Interviewer: The target is the phosphoribosylformylglycinamidine synthase subunit PurS from a Deltaproteobacteria bacterium.

Target sequence: MKRSPSSRNDPDPSAKPTLRVEVRILPHPDLHHPEGETVRRALREFGLEGVEELFVGRLIVFTLQGESVAQARRRVEAICRSFLVNPVMETFTLSIEAVG

Starting minibinder: GVTILMRRKTILNLGGGITIVTEMALFEIEGRKYAFVVVRLYRNGVLKSADAYLISVTEKKLLFKEEVDVRNDEDFERLLKKVLKRQEEIARRQ

Folding the sequences together gives this model.
């Protein structure tokens, strides 16, 4: 029968491609965010009046080699909670994609 | 006593000649966490306002917001010291 292996493009969860990691960091939504309040007030000078809540965050982007996606997620999450993100005042989300 | 857990300073250089400098100290008194924040707004390099915020992080509550005469990092630190002393004094009364 001519059913080939399903595809050489099938992901291998143990593979270690080059990964692009994005860490999106925002203040906790329930905390007052004074920087955001100030930006919001300044936006009124540019005519944008209807802004309710404005949050200013950070985006940290890097590439990572030598890790599978699963390994990277675990290790980067731990690093976010211990170093990149202030867990008392901030929250984060991760996006990890193989590149190349 | 009072333990300072973290300090952070950010600078947003926006268009229209707007710069926003945010200084923050996260501190703890008897298990309760607070953030003291001063935000300075500049237009075309001229300081236009400075507002101070004290936030109970533990209670998720703004304790006060007021306009202040803070022009630089040294002024922030002086005001922070006064706030820490006041909050420690309040905690002792409870």
């Amino acid at each position: 029968m001519k059913r080939s292996p399903s595809s050489r493009n099938d992901p291998d969860p143990s593979a270690k491609p080059t990964l692009r990691v994005e860490v999106r960091i925002l203040p906790h939504p329930d905390l007052h965010h004074p920087e955001g309040e100030t930006v919001r007030r300044a936006l009124r000078e540019f005519g944008l009046e209807g802004v309710e809540e404005l949050f200013v965050g950070r985006l940290i982007v890097f590439t990572l080699q030598g890790e599978s996606v699963a390994q990277a997620r675990r290790r980067v999450e731990a690093i976010c909670r211990s170093f990149l993100v202030n867990p008392v005042m901030e929250t984060f989300t991760l996006s990890i994609e193989a590149v190349g | 006593g009072v333990t300072i857990l973290m300090r952070r300073k950010t600078i947003l250089n926006l268009g229209g000649g707007i710069t926003i400098v945010t200084e923050m100290a996260l501190f703890e008194i008897e298990g309760r966490k607070y953030a003291f924040v001063v935000v300075r707004l500049y237009r075309n390099g001229v300081l236009k306002s400075a507002d101070a915020y004290l936030i109970s992080v533990t209670e998720k509550k703004l304790l006060f917001k007021e306009e202040v005469d803070v022009r630089n990092d040294e002024d922030f630190e002086r005001l922070l010291k006064k706030v820490l002393k006041r909050q420690e004094e309040i905690a002792r009364r409870q």

Designer: All the structures and binding outcomes here are computed predictions, not measurements.

Interviewer: The first mutant changes the binder's strands: Met6 to Val, Thr22 to Arg, Val37 to Lys and Tyr53 to His. On the target, Met6 touches Asn86, Thr22 touches Glu35, Val37 and Tyr53 cover Pro34, and Tyr53 hydrogen-bonds to Glu37. What happens?

Designer: Predicted affinity is far lower, with no reliable placement of the binder. Lysine may suit the nonpolar proline poorly, but any of the changes could be responsible.

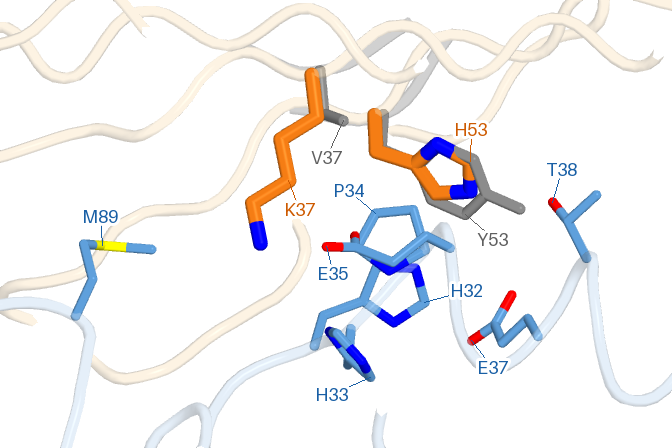
Tyr53 to His and Val37 to Lys near target Pro34 and Glu37, with old side chains gray, new ones orange and target residues blue. Throughout, dashed lines are the polar contacts of just the one model drawn; only those that persist from model to model count as bonds in the text.

Interviewer: What about Met6 to Glu, Ala35 to Leu and Lys81 to Glu? Met6 meets target Asn86, Ala35 in the third strand meets target Met89, and helical Lys81 has no stable partner.

Designer: A predicted gain, making this the best design so far. Glu6 hydrogen-bonds to Asn86, and Leu35 offers Met89 more nonpolar surface. Either could contribute.

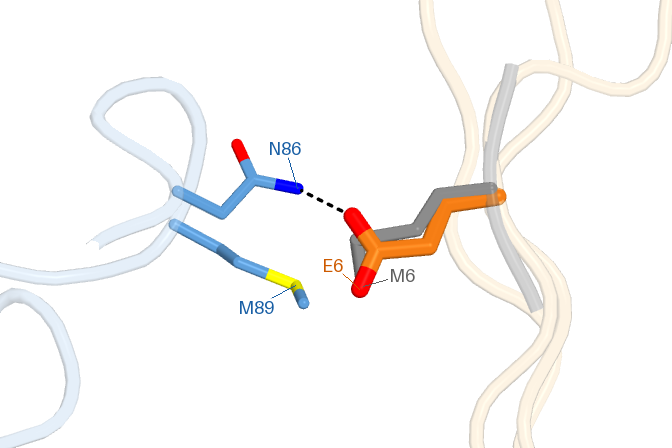
Met6 to Glu beside target Asn86 and Met89.

Interviewer: From there, Glu6 to Gln, Val37 to Pro, Val57 to Pro and Phe64 to Tyr? The first three contact target Asn86, Pro34 and Leu31 respectively; Phe64 makes no lasting contact.

Designer: That is expected to reduce affinity sharply. Gln6 keeps the hydrogen bond, so suspicion falls on the prolines. Pro37 still meets Pro34 but lacks the backbone NH used in strand pairing, while Pro57, in a loop, shifts to target Val88.

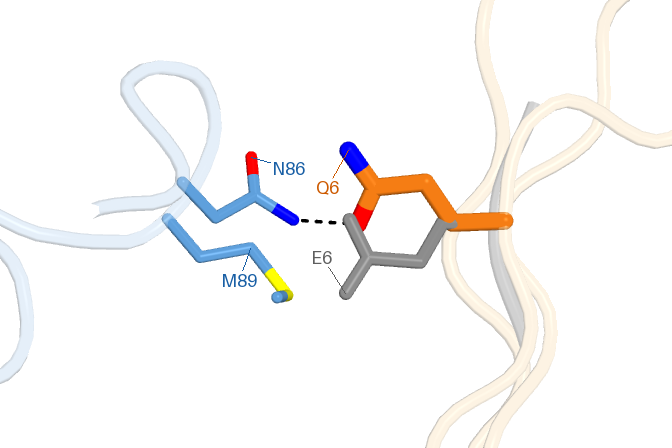
Glu6 to Gln beside target Asn86 and Met89.

Interviewer: And Arg8 to Met, Val37 to Glu and Leu41 to Phe? In the first strand, Arg8 forms a salt bridge with target Glu90, near the like-charged Arg58. Val37 covers Pro34, and Leu41 grazes target Thr38.

Designer: Predicted affinity is lower. Phe41 reaches target Thr38 and Ala42, but Met8 loses the salt bridge and Glu37 on the binder puts charge against Pro34, which may outweigh that.

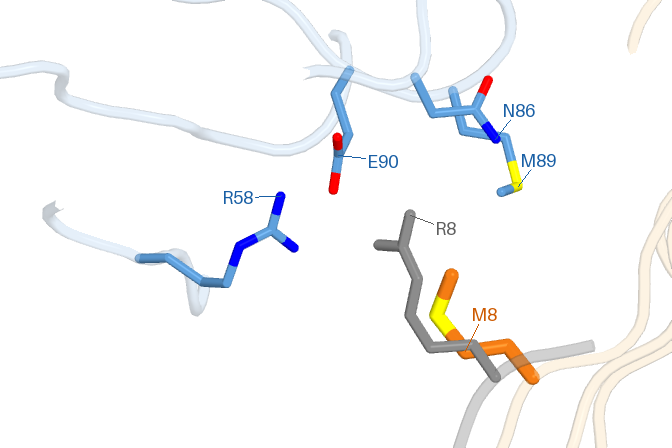
Arg8 to Met near target Arg58, Met89 and Glu90.

Interviewer: Suppose we take Glu6 to Arg, Arg8 to Trp and Val57 to Leu, whose present partners are target Asn86, Glu90 and Leu31.

Designer: A large predicted loss. Trp8 lies against target Met89 and Leu57 adds Val88, but the hydrogen bond and salt bridge are gone. The added packing seems a poor substitute.

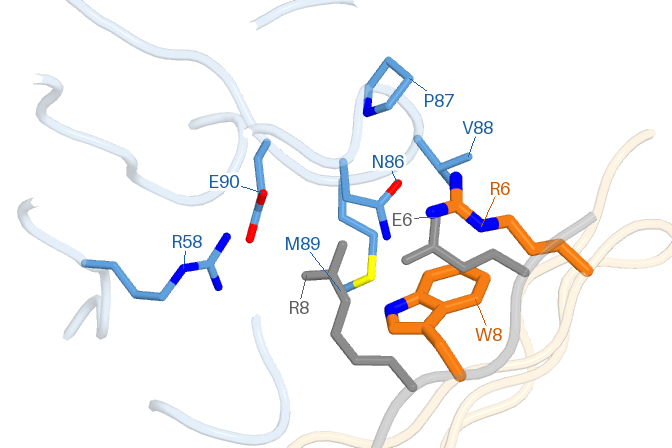
Arg8 to Trp and Glu6 to Arg near target Asn86, Met89 and Glu90.

Interviewer: How about Met24 to Trp, Leu41 to Ile and Leu62 to Met? Met24, in the second strand, rests on target Met89; the leucines just brush Thr38 and His32.

Designer: These are predicted to be deleterious. Ile41 and Met62 engage their partners more closely, but Trp24 leaves Met89, and binder Tyr53 loses target His32 and Glu37. The bulky ring may disturb the fit.

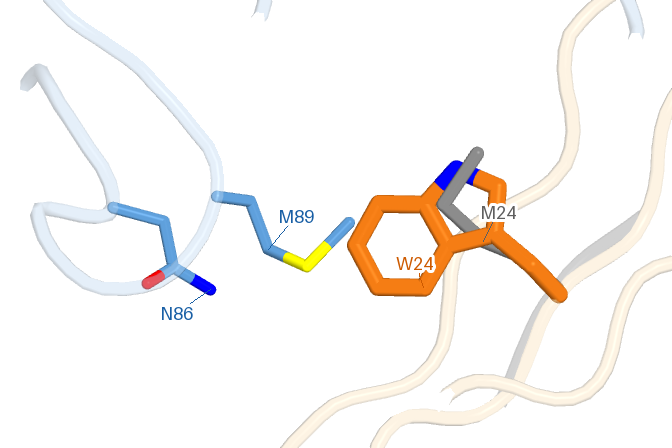
Met24 to Trp near target Asn86 and Met89.

Interviewer: Take Leu12 to Trp, Lys33 to Met, Ile55 to Met and Leu62 to Met. On the target, Leu12 skims Glu35, Val39 and Val56, Lys33 touches Val88, Ile55 covers His32 and Pro34, and Leu62 grazes His32.

Designer: Predicted affinity drops. Trp12 settles on Val39 and Val56, and the methionines keep their positions' partners. Binder Tyr53 and Val57 lose some packing, but the contacts offer no clear explanation.

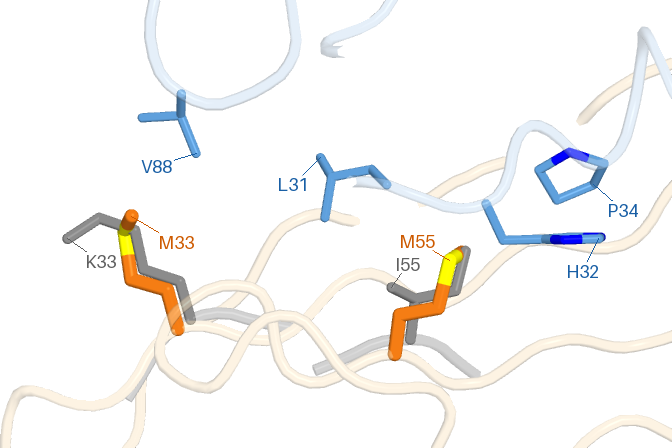
Ile55 to Met and Lys33 to Met near target His32, Pro34 and Val88.

Interviewer: What of Gly15 to Ala, Val39 to Ile and Tyr53 to His? Gly15 lightly touches target Phe46, and Val39 sits on Pro34 and Thr38. Tyr53, in the fourth strand, spans His32, Pro34 and Glu37.

Designer: The set is predicted to be harmful. Ile39 adds target Glu35, but His53 keeps only Pro34, probably lacking the reach to hydrogen-bond with Glu37. Binder Asp51 also loses its salt bridge to target Arg41.

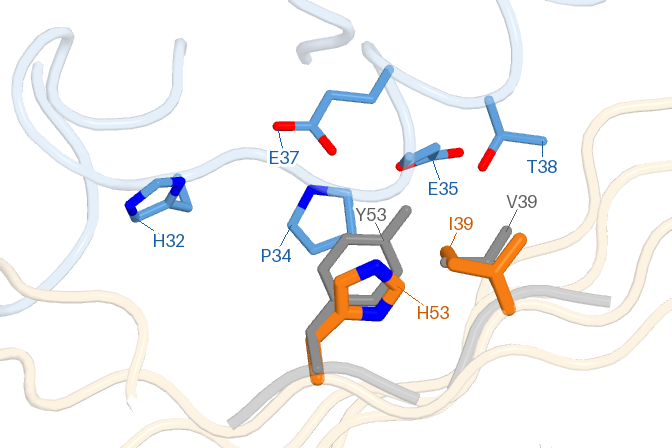
Tyr53 to His and Val39 to Ile near target Pro34, Glu37 and Thr38.

Interviewer: Now Leu14 to Phe, Gly15 to Arg, Gly16 to Phe and Val57 to Ala. Leu14 has no regular partner, the glycines at the first strand's end skim target Phe46, and Val57 contacts Leu31.

Designer: Predicted affinity is higher, and this becomes the best design so far. Phe14 meets target Val39 and Phe16 meets Phe46, plausibly burying more hydrophobic surface. Arg15 finds no partner. Ala57 largely withdraws from Leu31, which binder Ile55 picks up.

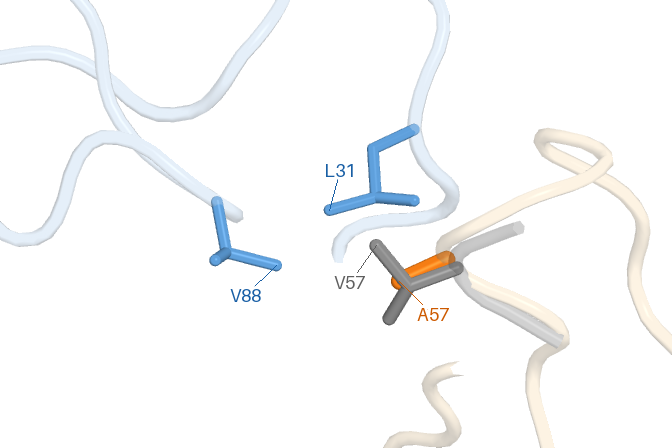
Val57 to Ala near target Leu31 and Val88.

Interviewer: On that background, Thr10 to Ser, Leu26 to Gln and Val39 to Thr? Thr10 hydrogen-bonds to target Glu35, Leu26 touches Val88, and Val39 covers Pro34 and Thr38.

Designer: They are expected to enhance affinity, and all carry forward into the best design so far. The old contacts survive, while Gln26 adds a hydrogen bond to target Asn86 and Thr39 adds one to Thr38. Threonine has nearly valine's shape, so it probably gains a polar partner without sacrificing fit.

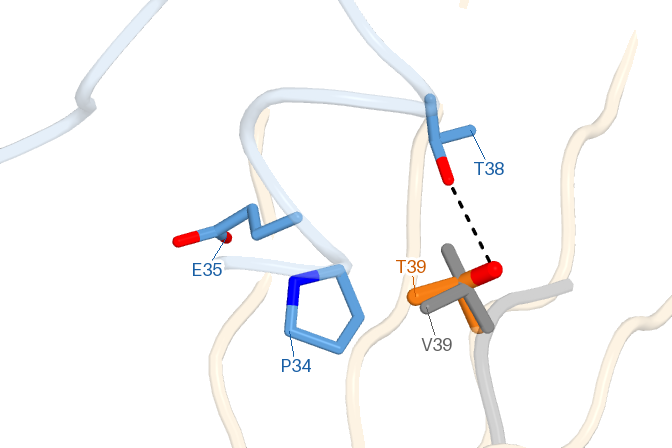
Val39 to Thr beside target Pro34, Glu35 and Thr38.

Interviewer: Consider Glu6 to Thr, Ile20 to Tyr and Lys65 to Tyr. Glu6 bonds to target Asn86, Ile20 lies on Thr38 and Val39, and Lys65, in the fifth strand, pairs with Glu37.

Designer: Predicted affinity falls steeply. Tyr20 bonds to the backbone of target Thr38 and reaches Ala42, but leaves Val39. Binder positions 6 and 39 lose their hydrogen bonds and 65 its salt bridge, likely too high a price.

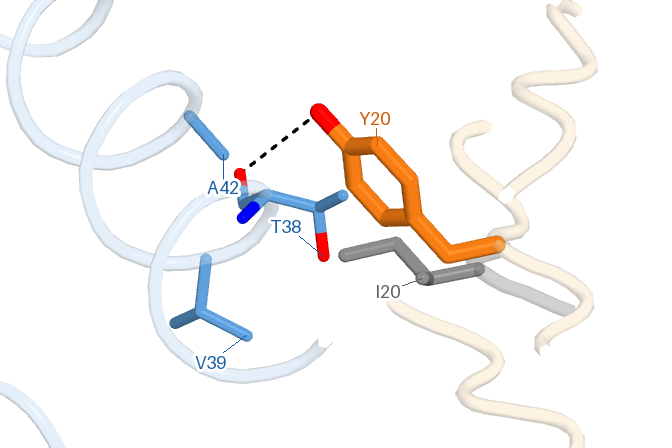
Ile20 to Tyr near target Thr38, Val39 and Ala42.

Interviewer: And Ile18 to Val, Ile20 to Asn and Tyr53 to Ile? These second-strand isoleucines cover target Phe46, Thr38 and Val39, while Tyr53 bonds to Glu37.

Designer: The predicted loss is large, and the binding arrangement becomes uncertain. Trimming hydrophobic side chains and removing tyrosine's hydroxyl could both undermine the hold on the target helix.

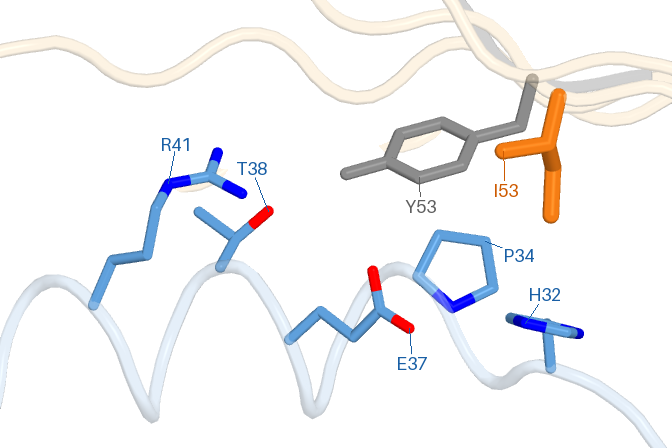
Tyr53 to Ile near target His32, Pro34 and Glu37.

Interviewer: What about Arg8 to Tyr, Leu12 to Val and Asp51 to Asn? Arg8 and Asp51 form salt bridges with target Glu90 and Arg41, and Leu12 contacts Glu35 and Val56.

Designer: This is expected to reduce affinity. Tyr8 meets target Met89, but the salt bridges vanish, Val12 falls short of Val56, and binder Glu6 and Ser10 lose their hydrogen bonds. Charge pairing and reach may both matter.

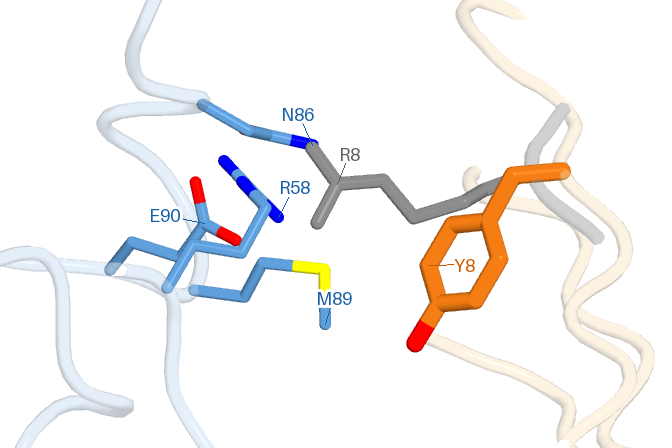
Arg8 to Tyr near target Arg58, Met89 and Glu90.

Interviewer: Then Arg8 to Phe, Thr22 to Tyr, Thr39 to Trp and Tyr53 to Gln? Their target partners include Glu90, Glu35, Thr38 and Glu37, respectively.

Designer: Predicted to be strongly deleterious, with no dependable model of the complex. Large rings replacing small threonines may crowd the target helix, though the other changes also remove polar partners.

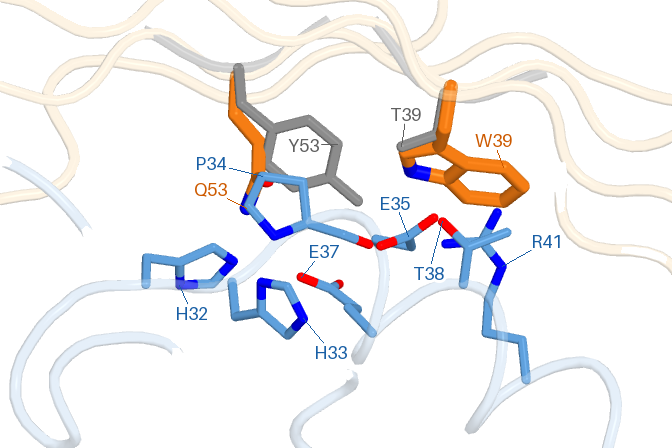
Thr39 to Trp and Tyr53 to Gln, overlaid on the earlier design's pose near target Pro34, Glu37 and Thr38.

Interviewer: How do Arg8 to Lys, Phe16 to Lys, Gln26 to Asn and Lys60 to His fare? On the target, Arg8 pairs with Glu90, Phe16 meets Phe46, Gln26 contacts Asn86 and Val88, and Lys60 brushes Asp30 and Leu31.

Designer: Predicted affinity is much lower, although Lys8 keeps the salt bridge and His60 rests on Leu31. The shorter Asn26 loses the hydrogen bond, and Lys16 still touches Phe46 but probably matches it less well than a ring does.

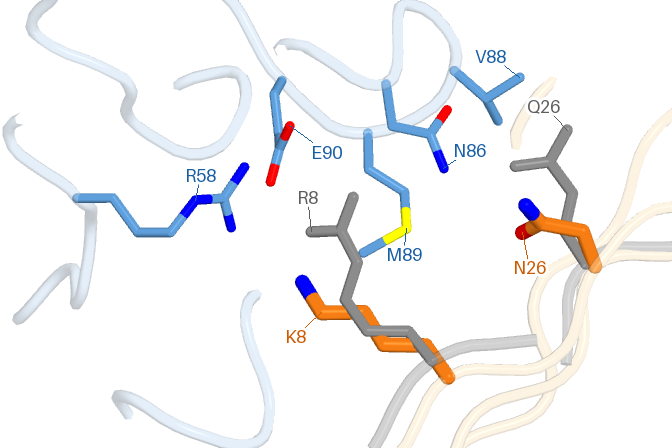
Arg8 to Lys and Gln26 to Asn near target Asn86, Val88 and Glu90.

Interviewer: What about Glu6 to Tyr, Phe14 to Leu, Val37 to Tyr and Asp73 to Glu? The first three contact target Asn86, Val39 and Pro34; helical Asp73 has no stable partner.

Designer: The combination is predicted to be neutral, so the best design so far stays. Tyr6 trades the hydrogen bond for packing against Asn86 and Met89, Tyr37 still covers Pro34, and Leu14 loses Val39. Gains and losses may cancel.

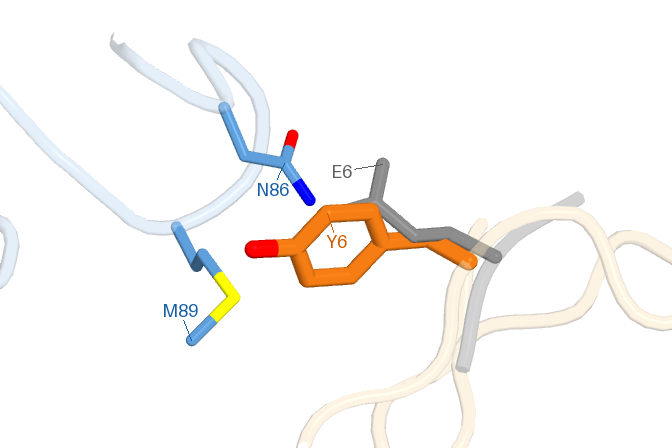
Glu6 to Tyr beside target Asn86 and Met89.

Interviewer: And Thr22 to Arg, Asp51 to Trp and Leu62 to Asn? They currently meet target Glu35, Arg41 and His32.

Designer: A large predicted loss. Asn62 bonds to the backbone of target Asp30 and His32, but Arg22 loses Glu35 despite their opposite charges, and Trp51 swaps a salt bridge for packing. Binder Glu6 and Arg8 also lose their partners, suggesting a shifted fit.

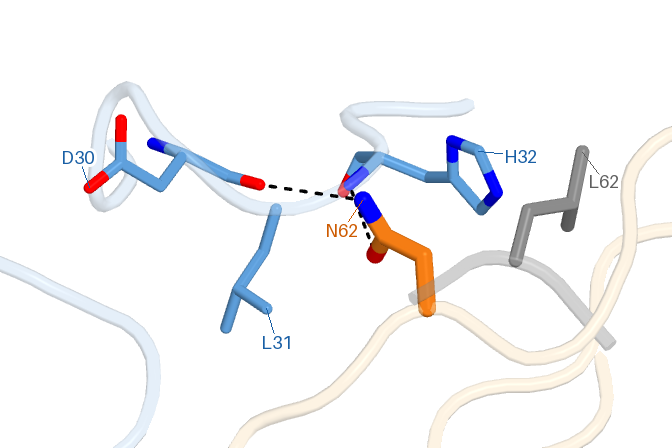
Leu62 to Asn near target Asp30, Leu31 and His32.

Interviewer: Which design is best overall?

Designer: The one carrying Met6 to Glu, Thr10 to Ser, Leu14 to Phe, Gly15 to Arg, Gly16 to Phe, Leu26 to Gln, Ala35 to Leu, Val39 to Thr, Val57 to Ala and Lys81 to Glu. Its predicted affinity is far higher than the start's, and its interface is modelled confidently.

Final sequence: GVTILERRKSILNFRFGITIVTEMAQFEIEGRKYLFVVTRLYRNGVLKSADAYLISATEKKLLFKEEVDVRNDEDFERLLEKVLKRQEEIARRQ

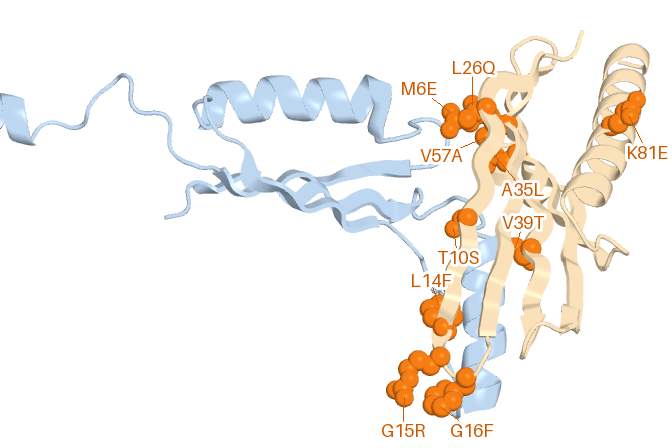
The final complex, with the target pale blue, the binder pale orange and side chains that differ from the start as orange spheres.

Interviewer: So what does this target want from a binder?

Designer: The changes came in groups, so individual credit is uncertain. Still, the predictions favor a sheet that covers the target's helix and neighboring loops with hydrophobic side chains: binder Phe14, Phe16, Ile18 and Ile20 over target Val39 and Phe46, Val37 and Ile55 over Pro34, and Met24 and Leu35 over Met89.

They also favor well-placed polar groups. Binder Tyr53 bonds to target Glu37, the small Ser10 and Thr39 to Glu35 and Thr38, and Gln26 and Glu6 to Asn86, though position 6 can also accommodate tyrosine. Binder Arg8, Asp51 and Lys65 supply opposite charges for target Glu90, Arg41 and Glu37.

The predictions argue against replacing Tyr53, putting charge or proline at binder position 37, placing bulky side chains at 22, or trading salt bridges for extra packing.